# Mutations in a minibinder against an Elusimicrobiota PAS domain-containing protein

The starting design is a 91-residue minibinder that lays one of its β-strands alongside a strand of the target, a PAS domain-containing protein from unclassified Elusimicrobiota. All structures and binding changes described here are computational predictions, not experimental observations.

Target sequence: MIKNIQEYYRCILDNLTGGLVSVDLNGKVVYLNPMAGKILRLEADTCCTEMQYEKAFEAFPALKDVIRETIETGKCVRRAEISIMHANTPLVIGYSTMLVKNHEGTELGVTVIFQDISFVNKK

Starting design: EEVIKEIEKDKNGNPELFIDLKNPGGYKIYRFFFRFTEKGIWGSLRIEGEKDPKLKEKVLKAFLKIQKDQKVYEKVMEMSEEELKKFLEEN

The backbone of binder Gly43, Leu45 and Ile47 hydrogen-bonds to that of target Met85, Ser83 and Glu81, respectively. Binder Phe33, Trp42, Leu64 and Gln67 add side-chain packing, while Lys11, Arg31, Arg46 and Lys56 form salt bridges to target Glu58, Asp65, Glu69 and Glu81, in that order. Each mutant is made from and compared with the baseline, the best design so far.

## Mutant 1: K56H and F63T

In the binder's helix, Lys56 forms a salt bridge with target Glu81, and Phe63 grazes target Ser83. The double mutant ranks worse. It has no reliable bound pose, so lost charge and lost aromatic bulk cannot be told apart as causes.

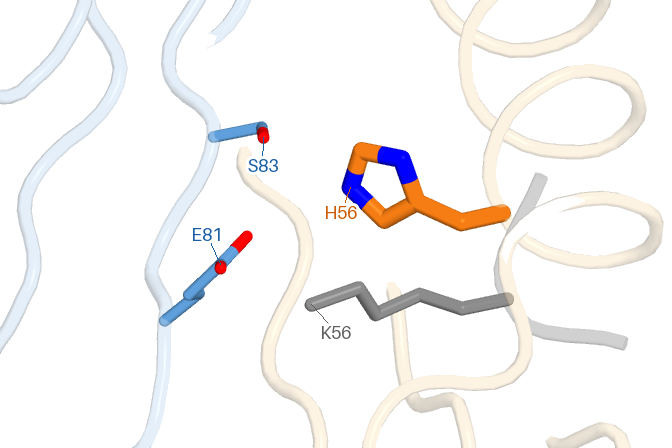
K56H near target Glu81 and Ser83, with the old side chain in gray, the new one in orange and target residues in blue. Here and below, any dashes link polar atoms that lie close in one sampled model; a bond that most other predictions lack is treated as absent in the text.

## Mutant 2: Q67I

Binder Gln67, in the same helix, rests against target Met85. Isoleucine is predicted to be tolerated, with no clear gain, and the baseline stays. Ile67 also packs on Met85, suggesting that this contact does not need glutamine's amide.

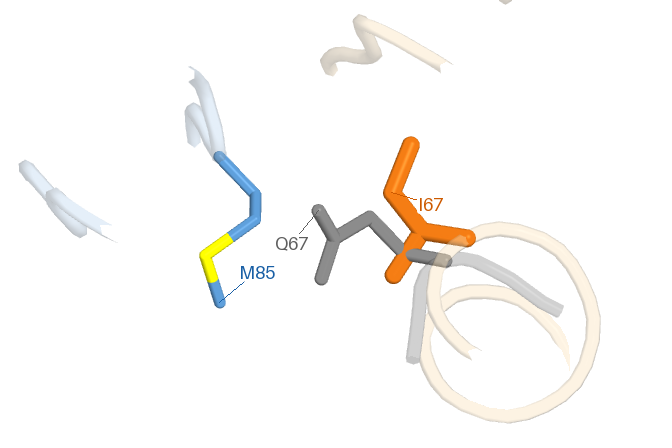
Q67I beside target Met85.

## Mutant 3: K56Q

This mutation puts a neutral amide in place of the binder lysine paired with target Glu81. The modelled interaction gets weaker, and the binder's placement becomes uncertain. Glutamine cannot form a salt bridge, which probably accounts for the loss.

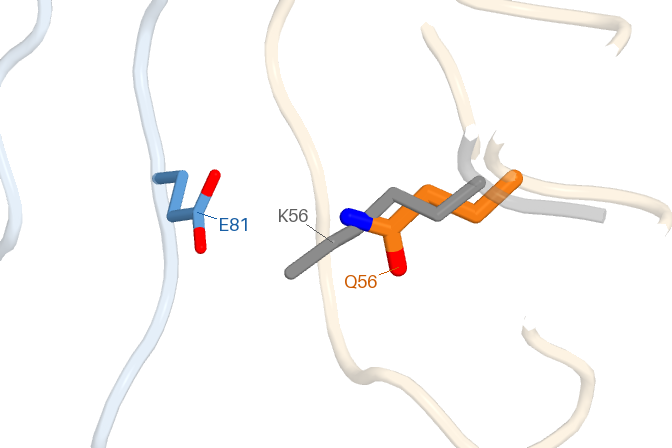
K56Q near target Glu81, with the mutant laid onto the earlier design's pose.

## Mutant 4: L45Y

Binder Leu45 lies in the pairing strand, its backbone hydrogen-bonded to target Ser83. Tyrosine here is predicted to be severely damaging. No dependable pose emerges; the large ring may be hard to accommodate where the strands meet.

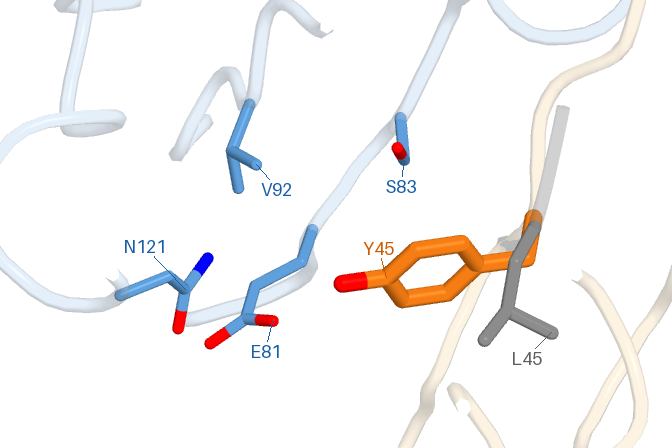
L45Y with target Glu81, Ser83, Val92 and Asn121.

## Mutant 5: W42D

Binder Trp42, toward one end of the pairing strand, packs on target Ile84 and His86. Aspartate is predicted to boost binding, and W42D enters the baseline.

Asp42 gives up Ile84 but still packs on His86, and it hydrogen-bonds to both that histidine and the backbone of target Ala87. Binder Lys39 also gains a backbone hydrogen bond to target Asn88. A short carboxylate can accept hydrogen bonds that an indole cannot, which appears to suit this polar edge of the target.

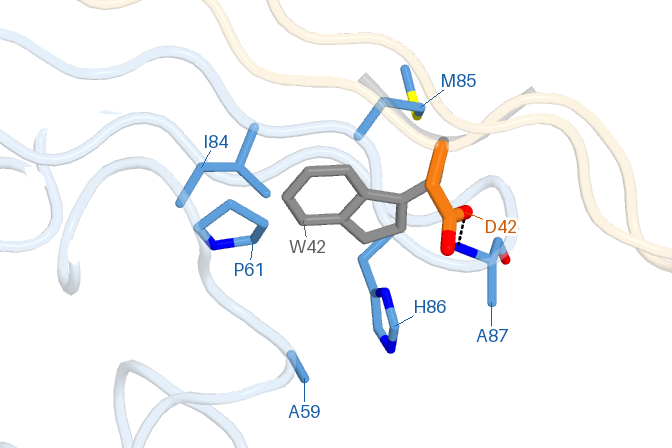
W42D among target Ala59, Pro61, Ile84, Met85, His86 and Ala87.

## Mutant 6: L45N and L60E

Both binder leucines lie by target Ser83: Leu45 bonds to it through the backbone, and Leu60 brushes it from the helix. The pair underperforms in silico.

Asn45 preserves the strand pairing, but Glu60 brings a negative charge close to target Glu81. The bond from binder Lys39 to Asn88 disappears, as does the packing of binder Glu48 on target Val77. Charge repulsion or the loss of nonpolar packing could be responsible.

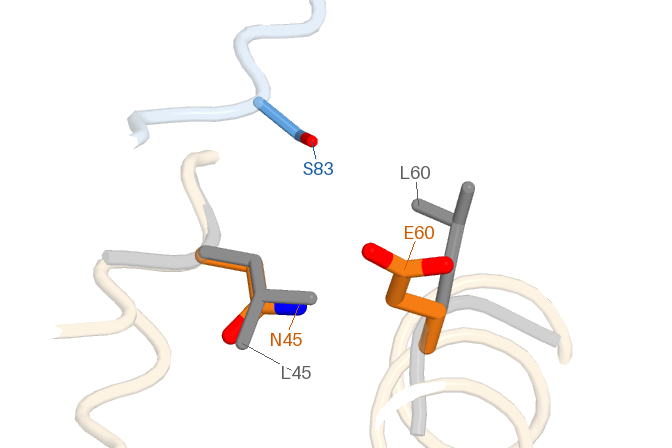
L45N and L60E near target Ser83.

## Mutant 7: K56H

Histidine now replaces the binder lysine that pairs with target Glu81, with no accompanying mutation. This is predicted to diminish binding. His56 makes no lasting target contact, and binder Lys51 takes over the salt bridge without making up the loss. Histidine is shorter than lysine and mostly uncharged, so this result and K56Q both point to a long, positive side chain at position 56.

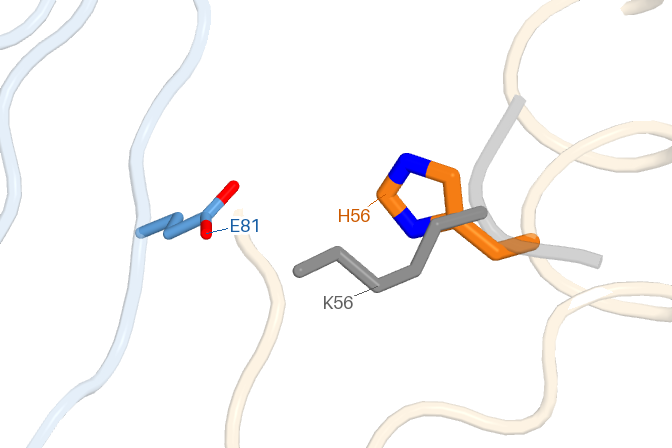
K56H near target Glu81.

## Mutant 8: L60E

Binder Leu60, which only skims target Ser83, is mutated on its own. The mutant ranks about level with the baseline and is not kept. Glu60 again sits near target Glu81, apparently at little net cost. The decline in mutant 6 therefore seems to involve L45N, alone or in combination.

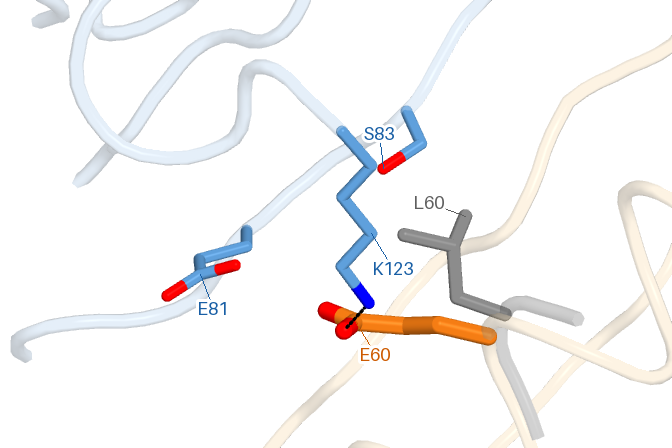
L60E with target Glu81, Ser83 and Lys123.

## Mutant 9: F33R and E48L

Binder Phe33 packs on Pro61 in a target helix. Binder Glu48 packs on target Val77 and Ala80 and hydrogen-bonds to Tyr95. With both replaced, the modelled interaction gets much weaker, and no credible pose remains. Arginine puts a charge against a nonpolar proline, and leucine's side chain cannot hydrogen-bond to tyrosine; either may contribute.

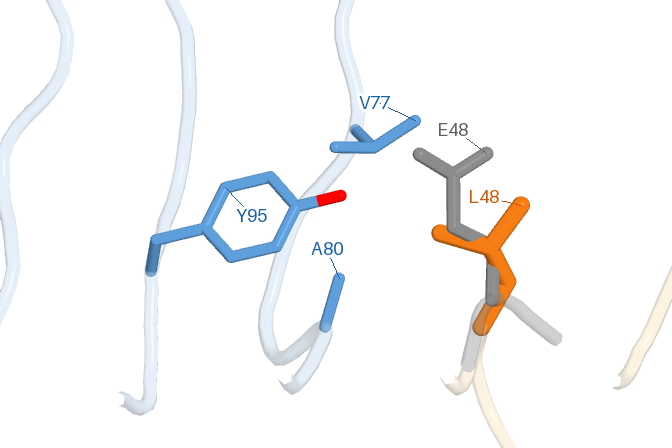
E48L with target Val77, Ala80 and Tyr95.

## Mutant 10: L45N and Q67A

These mutations alter binder Leu45, paired with target Ser83, and binder Gln67, packed on target Met85. The mutant ranks far worse and cannot be placed with confidence. Alanine offers Met85 less surface than glutamine or isoleucine, but L45N has also featured in a decline on this baseline, so the cause is unresolved.

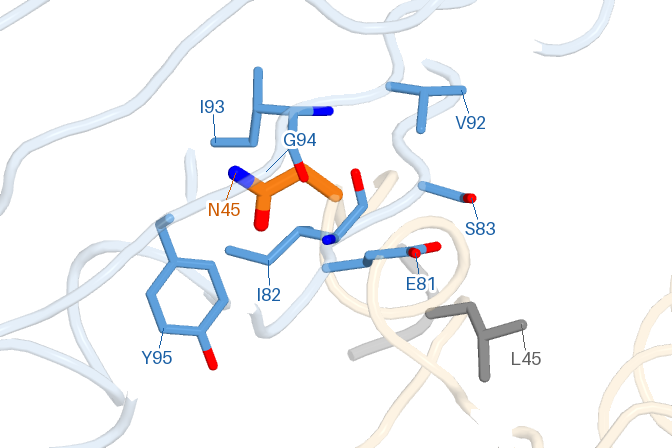
L45N laid onto the earlier design's pose, with target Glu81, Ile82, Ser83, Val92, Ile93, Gly94 and Tyr95.

## Mutant 11: N23D and L60E

Binder Asn23 lies in a loop with no persistent target contact, while Leu60 lightly touches target Ser83. Together, the mutations outperform the baseline in silico, and both are carried forward.

Asp23 stays clear of the target, and Glu60 lies near Glu81. Binder Lys51 gains a hydrogen bond to the backbone of target Arg79, while binder Arg31 loses its salt bridge to Asp65. Since L60E alone made no difference, N23D seems to help, possibly only alongside it. The contacts do not show how.

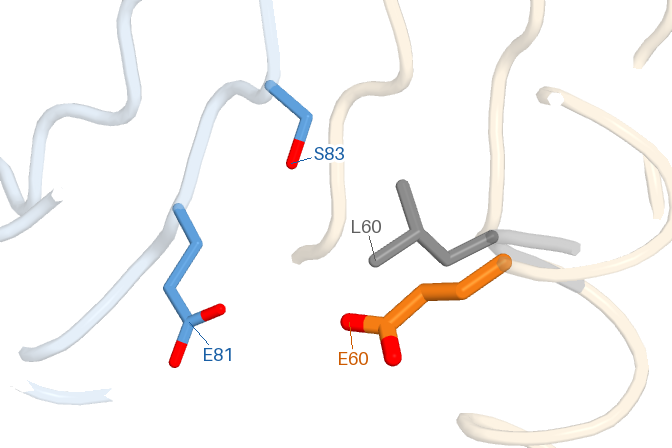
L60E near target Glu81 and Ser83.

## Mutant 12: L45N and N91Q

Binder Leu45 pairs with target Ser83, and Asn91, the binder's last residue, has no stable target contact. The combination is predicted to be advantageous and becomes the baseline.

Asn45 keeps the backbone bond, and Gln91 remains off the interface. Binder Arg31 recovers its salt bridge to target Asp65, and binder Phe33 extends its packing to Ala62 and Asp65, although the Lys51 bond to Arg79 goes. A closer fit to the target helix may explain the gain. Neither mutation can be credited alone, and the earlier results with L45N suggest that its effect depends on the surrounding sequence.

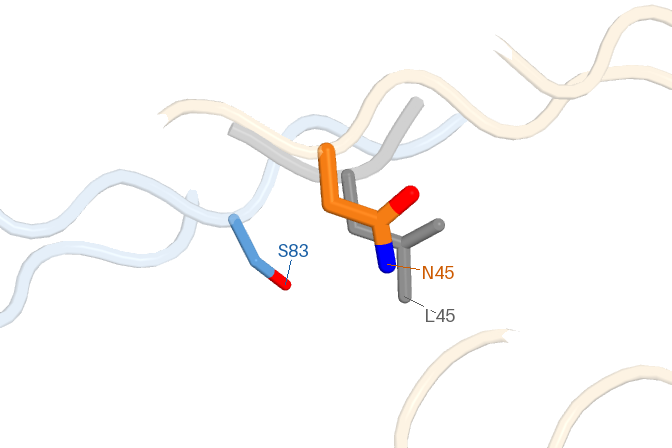
L45N beside target Ser83.

## Mutant 13: D20I and Q67A

Binder Asp20 sits in a strand without steady target contact; Gln67 lies against target Met85. Mutating both is predicted to diminish binding sharply.

Ile20 makes no steady contact either, and Ala67 still touches Met85. Binder Ile47, Glu60 and Lys68 gain contacts with target Glu81, Ser83 and Met85, respectively. However, the salt bridges from binder Lys11 to Glu58 and Arg31 to Asp65 break, and Arg31 is no longer near target Arg68. The binder may be shifting toward the target strand at the expense of the helical side.

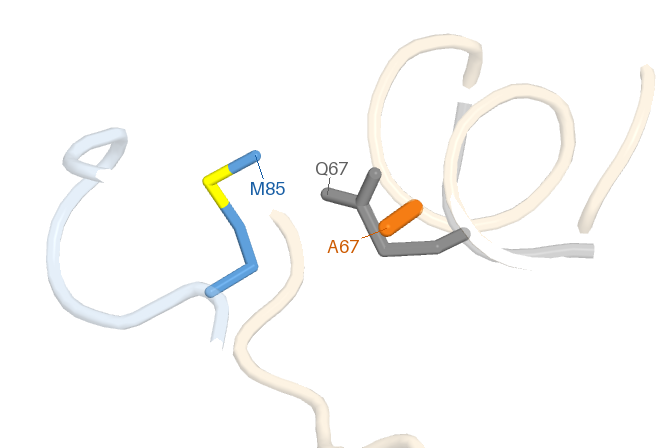
Q67A beside target Met85.

## Mutant 14: L55F and Q67A

Binder Leu55 is a helix residue with no regular target contact, and here it changes along with Gln67, the partner of target Met85. The mutant underperforms badly in silico, leaving no trustworthy pose. Reduced cover of Met85 could contribute, as could a phenyl ring disturbing the binder's own packing.

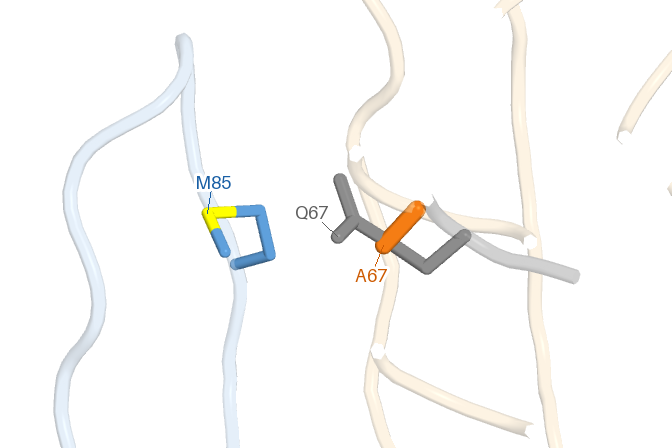
Q67A near target Met85.

## Mutant 15: F32M and L55F

Neither binder Phe32, in a strand, nor Leu55 consistently touches the target. The mutant ranks far below the baseline, and its pose is uncertain. Interface contacts do not explain this; the mutations may unsettle the fold that presents the binding strand.

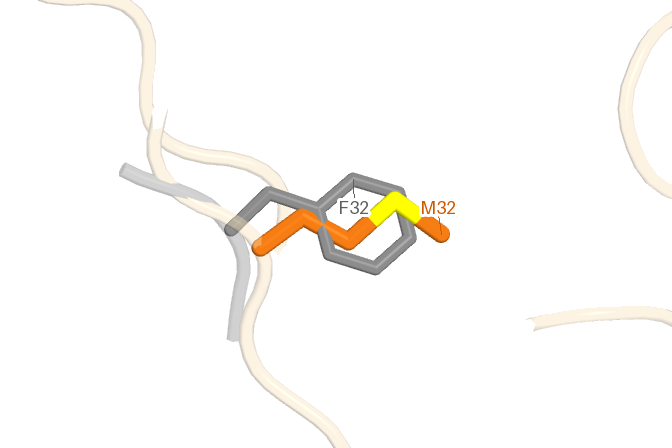
F32M, with no target residue close enough to be drawn.

## Mutant 16: I29P

Binder Ile29, in the strand carrying Arg31 and Phe33, makes glancing contact with target Glu69. Proline is predicted to be highly damaging, and no convincing pose is found. It lacks a backbone NH and restricts backbone angles, so it probably distorts this strand.

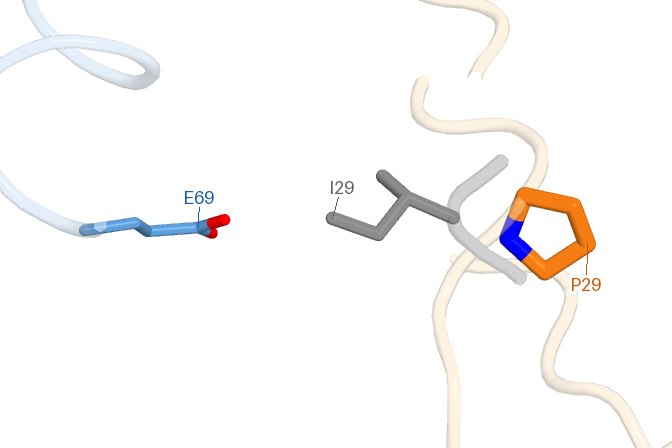
I29P near target Glu69.

## Mutant 17: F33M and Q67A

Binder Phe33 now covers target Pro61, Ala62 and Asp65, and Gln67 packs on target Met85. The modelled interaction becomes far weaker when both are changed.

Met33 keeps Pro61 and Asp65 but loses Ala62, while Ala67 retains Met85. Binder Arg31 loses a salt bridge to target Glu69, and binder Arg46 its packing on Ile82. New contacts from binder Ile47 to Glu81, and from Glu60 and Phe63 to Ser83, do not compensate. Flexible methionine may fit the helix less well than a flat ring. Q67A is also suspect, since every mutant containing it ranks far worse, though it is never tested alone.

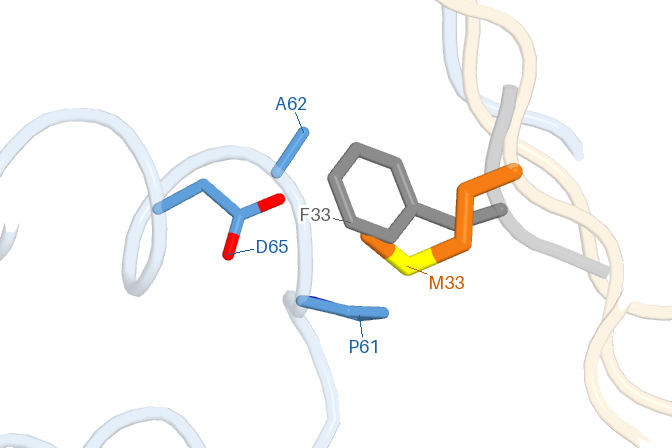
F33M against target Pro61, Ala62 and Asp65.

## The final design

The best design overall is mutant 12, which carries N23D, W42D, L45N, L60E and N91Q. It ranks far better than the starting design, and its interface is predicted with confidence.

Final sequence: EEVIKEIEKDKNGNPELFIDLKDPGGYKIYRFFFRFTEKGIDGSNRIEGEKDPKLKEKVEKAFLKIQKDQKVYEKVMEMSEEELKKFLEEQ

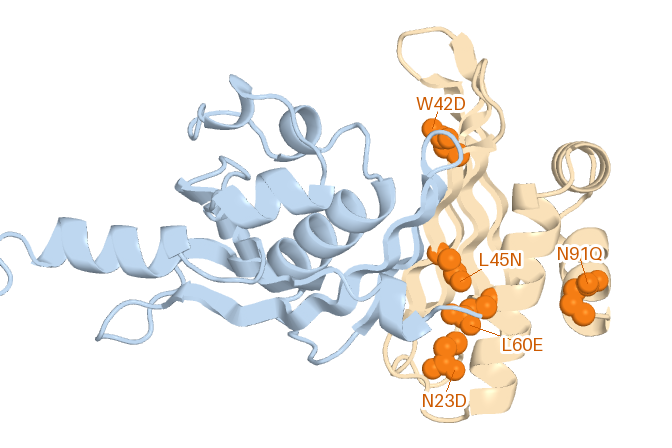
The final complex, with the target in pale blue, the binder in pale orange and side chains that differ from the start as orange spheres.

## What this target wants from a binder

The predictions favor a strand that pairs with the backbone of target Glu81, Ser83 and Met85 through binder positions 47, 45 and 43. At position 42, they prefer aspartate to tryptophan, apparently for its hydrogen bonds to target His86 and Ala87. Position 45 accommodates leucine or, in some backgrounds, asparagine, whereas tyrosine fares badly.

Lysine at binder position 56, facing target Glu81, is favored over glutamine and histidine. The best model also sets binder Arg31 and Arg46 against target Asp65 and Glu69, and Lys11 against Glu58, although those binder positions are never varied. It retains Phe33 on target Pro61 and Ala62, and Glu48 on Val77, Ala80 and Tyr95; replacements there fare poorly but are tested only in pairs. Against target Met85, either glutamine or isoleucine serves at position 67.

The predictions argue against proline at position 29 and, less directly, against alanine at 67 and phenylalanine at 55. Positions outside the interface also deserve care, since mutations there accompany both predicted gains and large predicted losses.